The target is an HPt domain-containing protein from Halobacteriovorax.

Target sequence (residues cited without a prefix): MLSFDKEKLNGYFSDETEILCELIDDFFSELPSMLAPIKDSIEKADMGGLQISAHTLKGAVSNFFPPDCVEHSYELEKIGKSGVFDLNLASEHYQKLEAALQILEGELKEFSKELSG

Starting antibody Fv (heavy chain H:, light chain L:, each numbered sequentially): VH: EVQLVESGGGLVQPGGSLRLSCAASGFTQRSRNMHWVRQAPGKGLEWVAGINTNKGKTYYADSVKGRFTISADTSKNTAYLQMNSLRAEDTAVYYCARRRFVFFRGFAYWGQGTLVTVSS VL: DIQMTQSPSSLSASVGDRVTITCRASQFLYPTGRAWYQQKPGKAPKLLIYGINMLGSGVPSRFSGSGSGTDFTLTISSLQPEDFATYYCQQARSRKHTFGQGTKVEIK

Modelled complex:
């Protein structure tokens, strides 16, 4: 089972597979710069920074319909919005998010190769 | 401090040529995607051209294709718009624009604009 | 190419009013491929909304985006004096971009 909805993604990009491949490349090239502020905010207990950076990653990754990545980034956003710092909970969701993104990267890069022929 | 600064606008006769420059500074990501957007007096925004320097690809609005050429010098973090065979309808303020994120395609950064007037 | 139809072309409103501007694309738009801009006379456009409902830098929370597929909407929940401007939608689904024709929001 893939960690993203491949059929839905195909439907959205059916006539523009080159654009989809570009979006996949762009997302993962930018991913370290989207993750770093999340990790930094957790380390510094910066709840406003956590909310904003998690929201940004959630909006970006949602374009690939990956339920686990969306869930964990949303949980991080909610922690930031609450203003109540819980290091254990934030760290748990960050670790799960990072693991889910690693799986998604492998799957989407393989899918990108299939689309390129 | 993030800045985009356009230059090279001016008055030119129909059929003439002009080259615009867009210098970028203060960005942590260099020389990815640069765009030109124009606005004729009293009119709305019109996207003109874009360049993806990482992939070496250029894109043009149909209204300028074959007459305008977008290019970039990544070492100077500068984009250019070579405008040939200019027409009166090309009269506009020309903005350069750039995305904040590679992935989100909205233009978060804009220059102040440079005026191009094409008249006899 | 994707056509963008923005409505209304102008409106008059008072401070405190709820304002809604609608954009219709000839093809469905990906969330990453749409945006809203504010422009004041003599100034460059300012990014208001990108993606589904993400606010541009320094944009107050009274601005929001909504809609899906071909129809999307900019809402100002309580109009302020500084919000009298022209608003543009944008599509970037393809590598070619299209703006709506603009909506001028004027004081009543």
């Amino acid at each position: 089972m893939l960690s993203f909805d491949k059929e839905k993604l195909n439907g959205y990009f059916s006539d523009e597979t080159e654009i989809l491949c570009e979006l996949i490349d762009d997302f993962f090239s930018e991913l370290p710069s989207m993750l770093a502020p999340i990790k930094d905010s957790i380390e510094k207990a910066d709840m406003g920074g956590l909310q904003i950076s998690a929201h940004t990653l959630k909006g970006a990754v949602s374009n690939f319909f990956p339920p686990d990545c969306v869930e964990h980034s949303y949980e991080l956003e909610k922690i930031g919005k609450s203003g109540v710092f819980d290091l254990n909970l934030a760290s748990e969701h960050y670790q799960k998010l990072e693991a889910a993104l690693q799986i998604l990267e492998g799957e989407l890069k393989e899918f990108s190769k299939e689309l390129s022929g | 401090e993030v800045q985009l600064v356009e230059s090279g606008g001016g008055l030119v006769q129909p059929g003439g040529s002009l080259r615009l420059s867009c210098a970028a500074s203060g960005f942590t990501q260099r020389s990815r995607n640069m765009h030109w957007v124009r606005q004729a007096p009293g009119k709305g925004l019109e996207w003109v051209a874009g360049i993806n320097t990482n992939k070496g690809k250029t894109y043009y609005a149909d209204s300028v294709k074959g007459r305008f050429t977008i290019s970039a010098d990544t070492s100077k973090n500068t984009a250019y718009l070579q405008m040939n065979s200019l027409r009166a309808e090309d009269t506009a303020v020309y903005y350069c624009a750039r995305r904040r994120f590679v992935f989100f395609r909205g233009f978060a950064y804009w220059g102040q604009g440079t005026l191009v007037t094409v008249s006899s | 190419d994707i056509q963008m139809t923005q409505s209304p072309s102008s409106l008059s409103a008072s401070v405190g009013d709820r304002v809604t501007i609608t954009c219709r694309a000839s093809q469905f738009l990906y969330p990453t491929g749409r945006a809203w801009y504010q422009q004041k006379p003599g100034k460059a456009p300012k990014l208001l909304i990108y993606g589904i409902n993400m606010l541009g830098s320094g944009v107050p929370s009274r601005f929001s985006g909504s809609g899906s597929g071909t129809d999307f909407t900019l809402t100002i929940s309580s109009l302020q004096p500084e919000d009298f401007a022209t608003y543009y939608c944008q599509q970037a689904r393809s590598r070619k971009h299209t703006f709506g024709q603009g909506t001028k929001v004027e004081i009543k």

All structures and binding changes described here are computational predictions, and none has been measured in the lab.

The first mutant, L:Y30L in CDR-L1, is a better predicted binder than the starting design. L:Tyr30 rests against Phe13 and hydrogen-bonds to Glu16. The leucine gives up that bond but touches both Tyr12 and Phe13, and L:Arg93 gains a hydrogen bond to the Tyr12 backbone. A compact hydrophobic side chain seems to fit these aromatic rings well enough to outweigh the lost polar contact. This mutant becomes the reference.

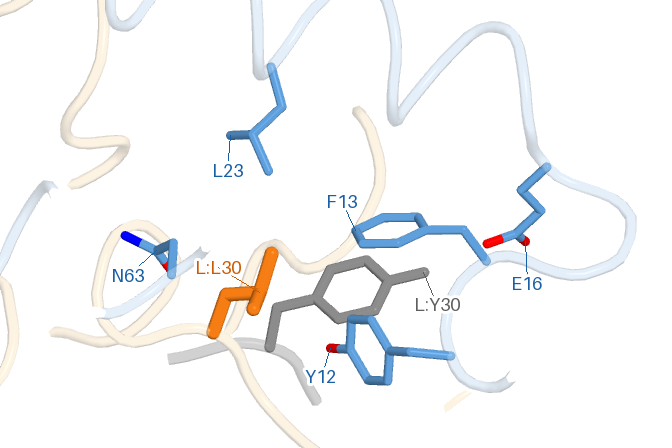
L:Y30L beside Tyr12, Phe13 and Glu16, with the old side chain in gray, the new one in orange and target residues in blue. The close-ups each come from a single predicted structure, whose polar contacts are dashed; the discussion ignores those that don't recur across predictions.

Next door, L:L29E leaves predicted binding about the same. L:Leu29 only grazes Tyr12, and the glutamate makes no lasting contact with the target. Its neighbors adjust: L:Phe28 reaches Phe13, L:Leu30 reaches Ile19 and L:Pro31 meets Tyr12, while L:Arg93 loses its bond to the Tyr12 backbone. The side chain at L:29 appears peripheral enough to tolerate a charge. The reference stays.

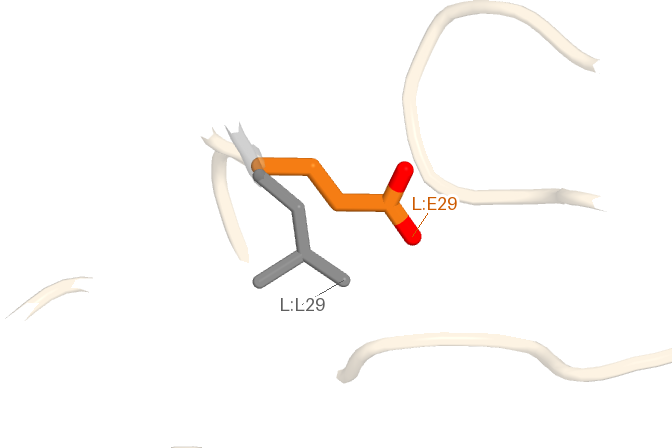
L:L29E, with the old binder superimposed on the new pose and no target residue near enough to show.

L:L29M also comes out level in the prediction. The methionine hydrogen-bonds to Tyr12 through its backbone, and L:Pro31 again meets that residue, but the L:Arg93 bond to Tyr12 is again lost. With leucine, glutamate and methionine performing alike, side-chain identity seems to matter little here. L:Leu29 is retained.

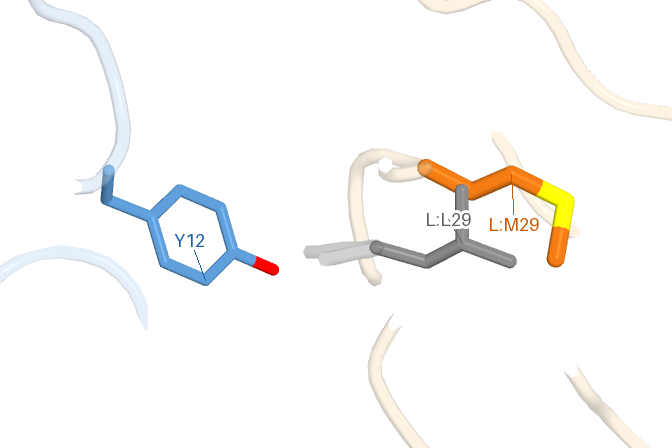
L:L29M next to Tyr12.

Two CDR-H3 changes together, H:F104Q and H:R105N, make no clear difference to predicted binding. H:Phe104 lies against Ala60, whereas the glutamine only brushes Thr56, and the asparagine cannot keep the salt bridge from H:Arg105 to Asp26. The pose shifts, and H:Phe101 and H:Phe103 lose some of their packing. In exchange, H:Arg99 forms salt bridges with Asp26 and Glu30, and H:Asn52 hydrogen-bonds to Asp26. These replacements may offset the losses, so the tie does not show that either original residue is dispensable. Neither change is kept.

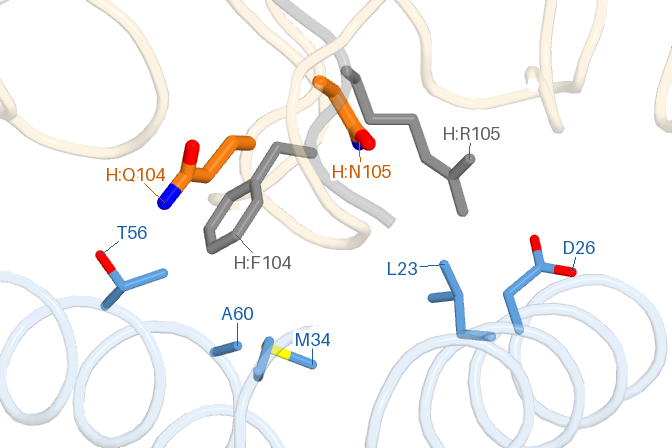
H:F104Q and H:R105N, with Leu23, Asp26, Met34, Thr56 and Ala60.

On its own, H:R105N is predicted to bind more weakly than the reference. The Asp26 salt bridge disappears, as does the backbone hydrogen bond from H:Val102 to Glu30, although L:Thr32 gains a bond to Asn63. This time no other arginine takes over at Asp26. A short, neutral side chain probably serves this acidic helix poorly unless the charge is supplied from elsewhere. H:Arg105 stays.

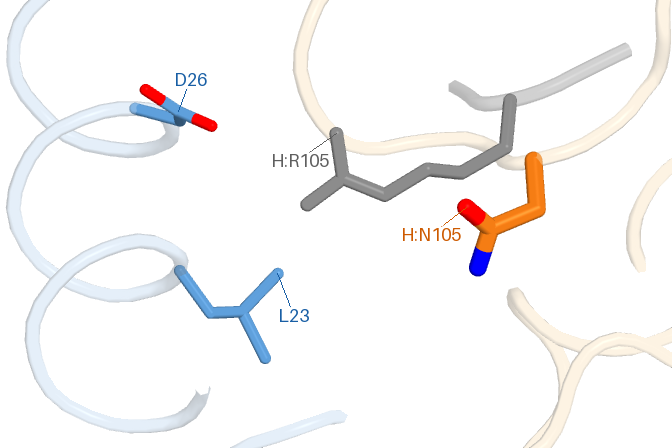
H:R105N near Leu23 and Asp26.

In CDR-L3, L:S94P comes out behind in the prediction. The proline sits more firmly against Ile19 than the serine does, but neighboring L:Arg93 loses its hydrogen bond to the Tyr12 backbone. That bond also vanishes in the L:29 mutants at no evident cost, so the contacts do not fully explain the result. Proline may constrain the loop unfavorably, and the change is dropped.

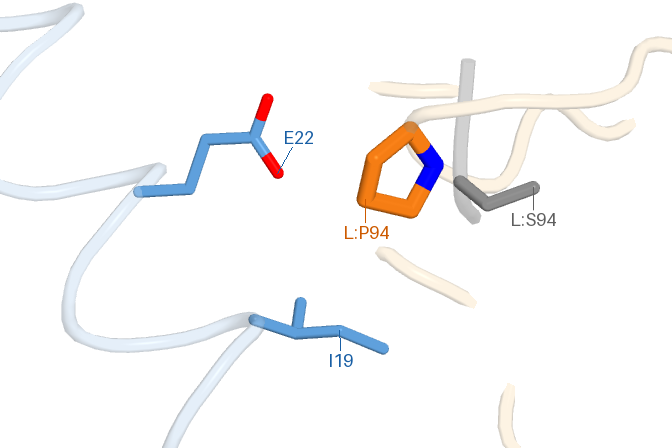
L:S94P near Ile19 and Glu22, with the old binder superimposed on the new pose.

Combining H:N52R in CDR-H2 with L:N53D in CDR-L2 gives a mutant predicted to bind more tightly. H:Asn52 has no consistent partner in the reference, whereas the arginine reaches Glu22 and Asp26 and forms salt bridges with both. L:Asn53 bonds to His55 through its backbone, and the aspartate both hydrogen-bonds to that histidine and lies against it. Elsewhere, the bond from L:Thr32 to Asn63 appears and the one from H:Val102 to Glu30 is lost. Both changes are chemically apt, putting a positive charge by carboxylates and a hydrogen-bond acceptor by histidine, but their shares of the gain cannot be separated. Both enter the reference.

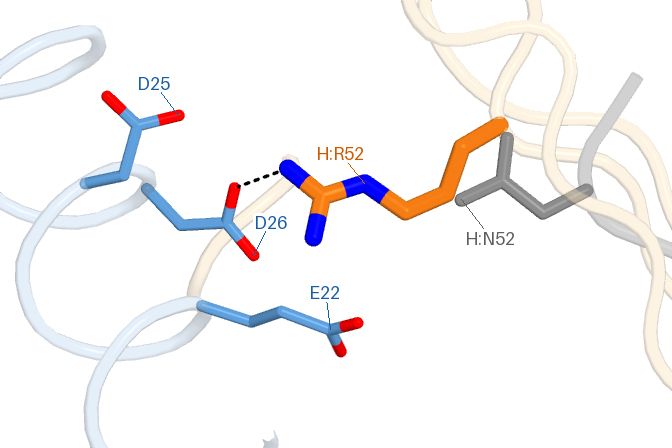
H:N52R facing Glu22, Asp25 and Asp26.

H:F104W with L:L30D is a poorer predicted binder. The tryptophan keeps Ala60 and trades Thr56 for Gly59. L:Leu30, which now touches Phe13 and Leu23, gives way to an aspartate that only skims Phe13 and Asn63. L:Pro31 and L:Thr32 both lose hold of Asn63, though the H:Val102 bond to Glu30 returns. A carboxylate in a hydrophobic site is a plausible cause, but the larger ring at H:104 could also contribute. The pair is discarded.

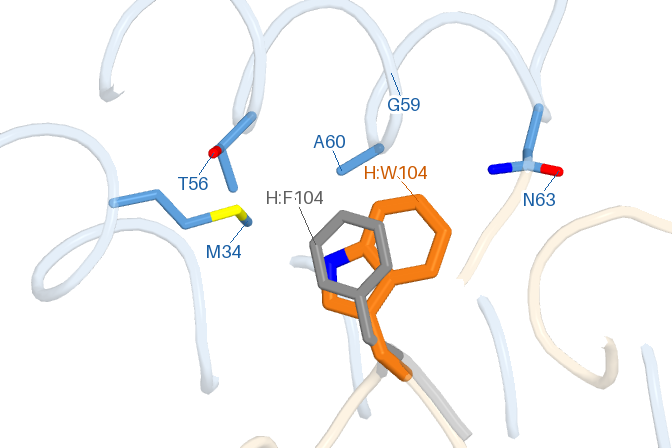
H:F104W by Thr56, Gly59, Ala60 and Asn63.

The prediction is essentially unmoved by H:R32G in CDR-H1. The arginine's hydrogen bond to Ser29 goes with its side chain, and H:Val102 exchanges packing against Glu30 for a backbone hydrogen bond to it. The Ser29 contact seems to add little, or else that exchange makes up for it. The reference keeps H:Arg32.

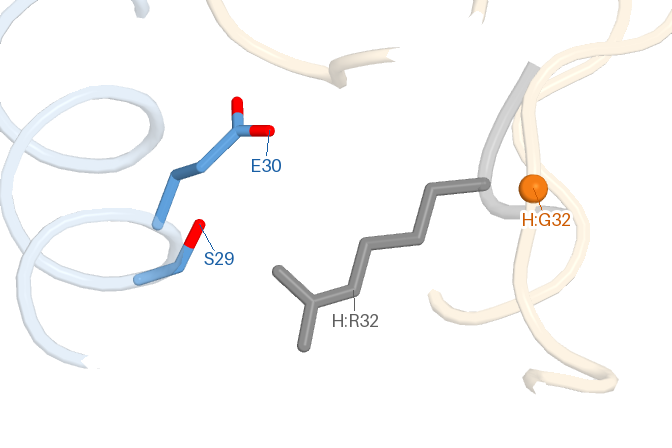
H:R32G near Ser29 and Glu30.

L:R93K in CDR-L3 likewise ties with the reference in predicted binding. The arginine forms a salt bridge with Glu16 and bonds to the Tyr12 backbone, while the lysine makes only glancing contact with Glu16 and Ile19. H:Val102 regains its bond to Glu30, and L:Thr32 loses its bond to Asn63. Keeping a positive charge near Glu16 may be sufficient, even without the arginine's precise geometry. The change is not adopted.

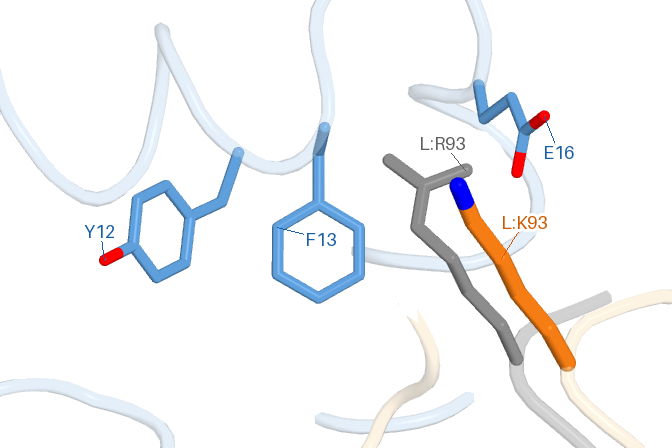
L:R93K near Tyr12, Phe13 and Glu16.

The mutant carrying L:M54F and L:K96R falls behind in the prediction. In CDR-L2, L:Met54 lies along His55 and Thr56; the phenylalanine keeps His55 but meets Gly59 in place of Thr56. Neither lysine nor arginine at L:96, in CDR-L3, engages the target consistently. A rigid ring may follow this helix less well than a flexible methionine, although an indirect effect from L:96 cannot be excluded. Both are left out.

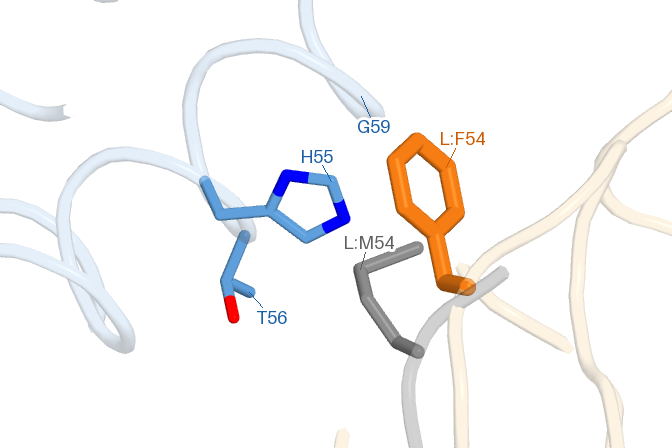
L:M54F against His55, Thr56 and Gly59.

Reversing a charge with L:D53R weakens predicted binding. The aspartate's hydrogen bond and packing with His55 vanish, and the arginine finds no stable partner. H:Arg52 also loses its salt bridge to Asp26, and L:Pro31 leaves Asn63. Asparagine and aspartate both engage His55 from this position, which suggests that it suits a short polar residue better than a long cationic one. L:Asp53 remains.

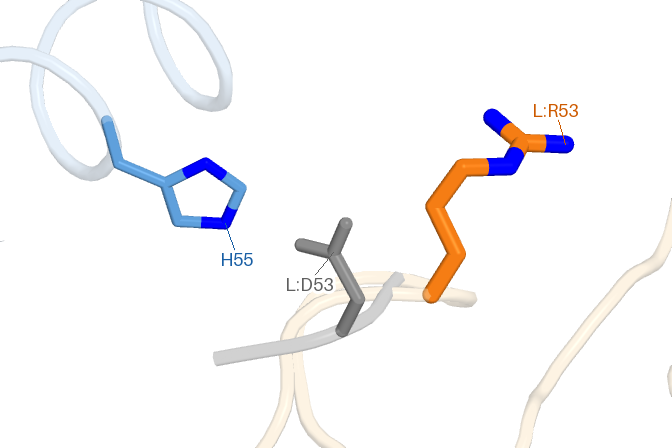
L:D53R beside His55.

L:T32H in CDR-L1 comes out ahead in the prediction. The threonine touches Ala60 and Asn63 and hydrogen-bonds to the latter. The histidine reaches Leu23 and holds Asn63 through a backbone hydrogen bond. CDR-H3 responds as well: H:Val102 and H:Phe103 both make backbone hydrogen bonds to Glu30, and H:Phe101 meets Thr56. Some contacts lapse, namely H:Phe104 with Thr56, L:Leu30 with Leu23 and L:Pro31 with Asn63. The larger ring may fill the space by Leu23 in a way that seats the heavy-chain loop better. This is the new reference.

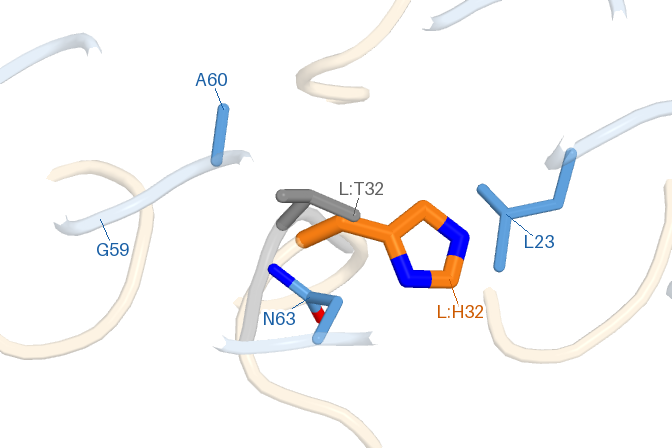
L:T32H among Leu23, Gly59, Ala60 and Asn63.

H:F104Q paired with L:S94N is a far poorer predicted binder. H:Phe104 covers Gly59 and Ala60, while the glutamine hardly reaches Ala60. L:Ser94 lightly touches Glu16 and Ile19, and the asparagine makes a backbone hydrogen bond to Glu16. The pose shifts: both CDR-H3 backbone bonds to Glu30 break, and H:Phe103 leaves Asn63 for packing against Glu30 and Met34. A regained salt bridge from H:Arg52 to Glu22 does not compensate. Both mutants containing H:Gln104 change pose, hinting that the phenylalanine helps position the loop, but the earlier one ties with its reference and neither tests the change alone. The reference stands.

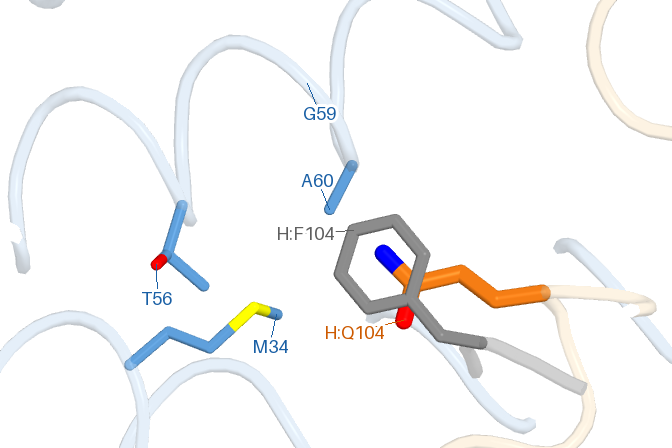
H:F104Q near Met34, Thr56, Gly59 and Ala60.

With H:R105P and L:M54L, the antibody is predicted to bind more weakly. The proline removes the salt bridge to Asp26, and the leucine keeps His55 and Thr56 but misses Gly59, which methionine reaches in this reference. H:Phe101 also loses Thr56, and L:Leu30 loses Phe65. The result agrees with the cost of H:R105N alone, though the shorter side chain at L:54 may share responsibility. Neither change carries forward.

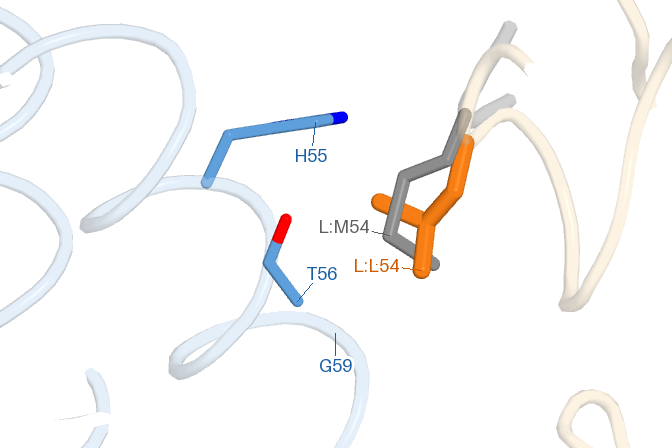
L:M54L alongside His55, Thr56 and Gly59.

L:L30N also comes out behind in the prediction. The leucine nestles among Tyr12, Phe13 and Phe65, whereas the asparagine retains only Phe13, and H:Phe101 again loses Thr56. Since the two side chains are similar in size, polarity is the likely problem in this aromatic patch, consistent with the earlier mutant containing aspartate here. L:Leu30 is kept.

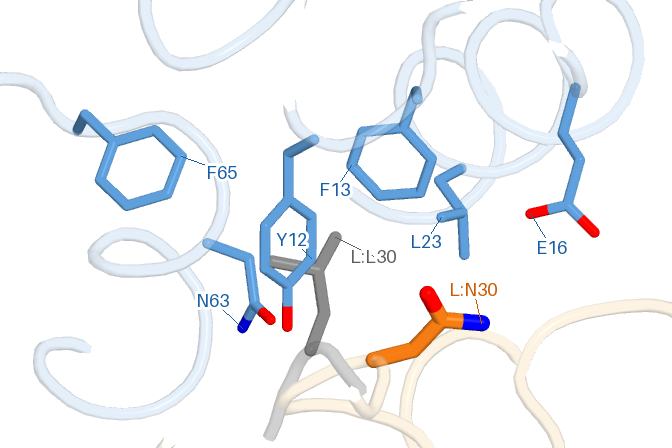
L:L30N with Tyr12, Phe13, Phe65 and nearby target residues.

The best design overall carries L:Y30L, L:T32H, L:N53D and H:N52R. It is a far better predicted binder than the starting antibody, and its interface is modelled with confidence.

Final sequence: VH: EVQLVESGGGLVQPGGSLRLSCAASGFTQRSRNMHWVRQAPGKGLEWVAGIRTNKGKTYYADSVKGRFTISADTSKNTAYLQMNSLRAEDTAVYYCARRRFVFFRGFAYWGQGTLVTVSS VL: DIQMTQSPSSLSASVGDRVTITCRASQFLLPHGRAWYQQKPGKAPKLLIYGIDMLGSGVPSRFSGSGSGTDFTLTISSLQPEDFATYYCQQARSRKHTFGQGTKVEIK

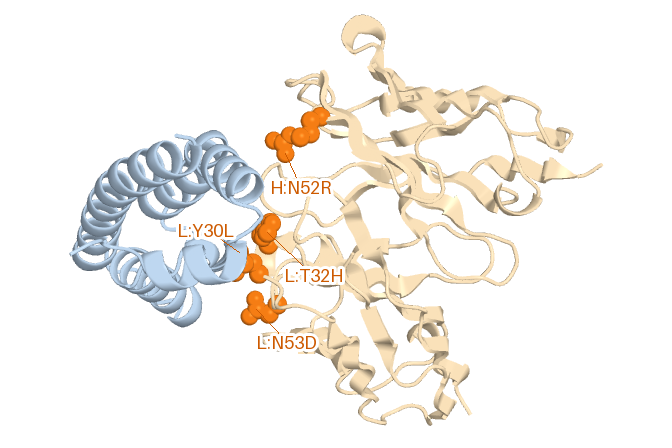
The final complex, with the target in pale blue, the antibody in pale orange and the side chains that differ from the start as orange spheres.

The predictions favor a hydrophobic core with positive charges along its acidic edge. H:Phe103 occupies the center, among Leu23, Asp26, Phe27, Ala60, Asn63 and Phe64, although it is never varied here. Beside it, H:Phe104 covers Gly59 and Ala60, and the CDR-H3 backbone bonds to Glu30. The light chain does best with a compact hydrophobic residue at L:30 against Tyr12, Phe13 and Phe65, and with histidine over threonine at L:32 by Leu23 and Asn63. Near His55, the preferred residues are a short acceptor such as aspartate at L:53 and methionine at L:54, the latter supported only by paired changes.

The acidic residues call for basic partners: H:Arg52 and H:Arg105 at Asp26, H:Lys57 and L:Arg95 at Glu18 and Glu22, and arginine or lysine at L:93 by Glu16. Positions L:29 and H:32 appear tolerant. The predictions argue against small polar residues at L:30, arginine at L:53, proline at L:94 and removal of the H:105 charge without a replacement, and they suggest caution with glutamine at H:104.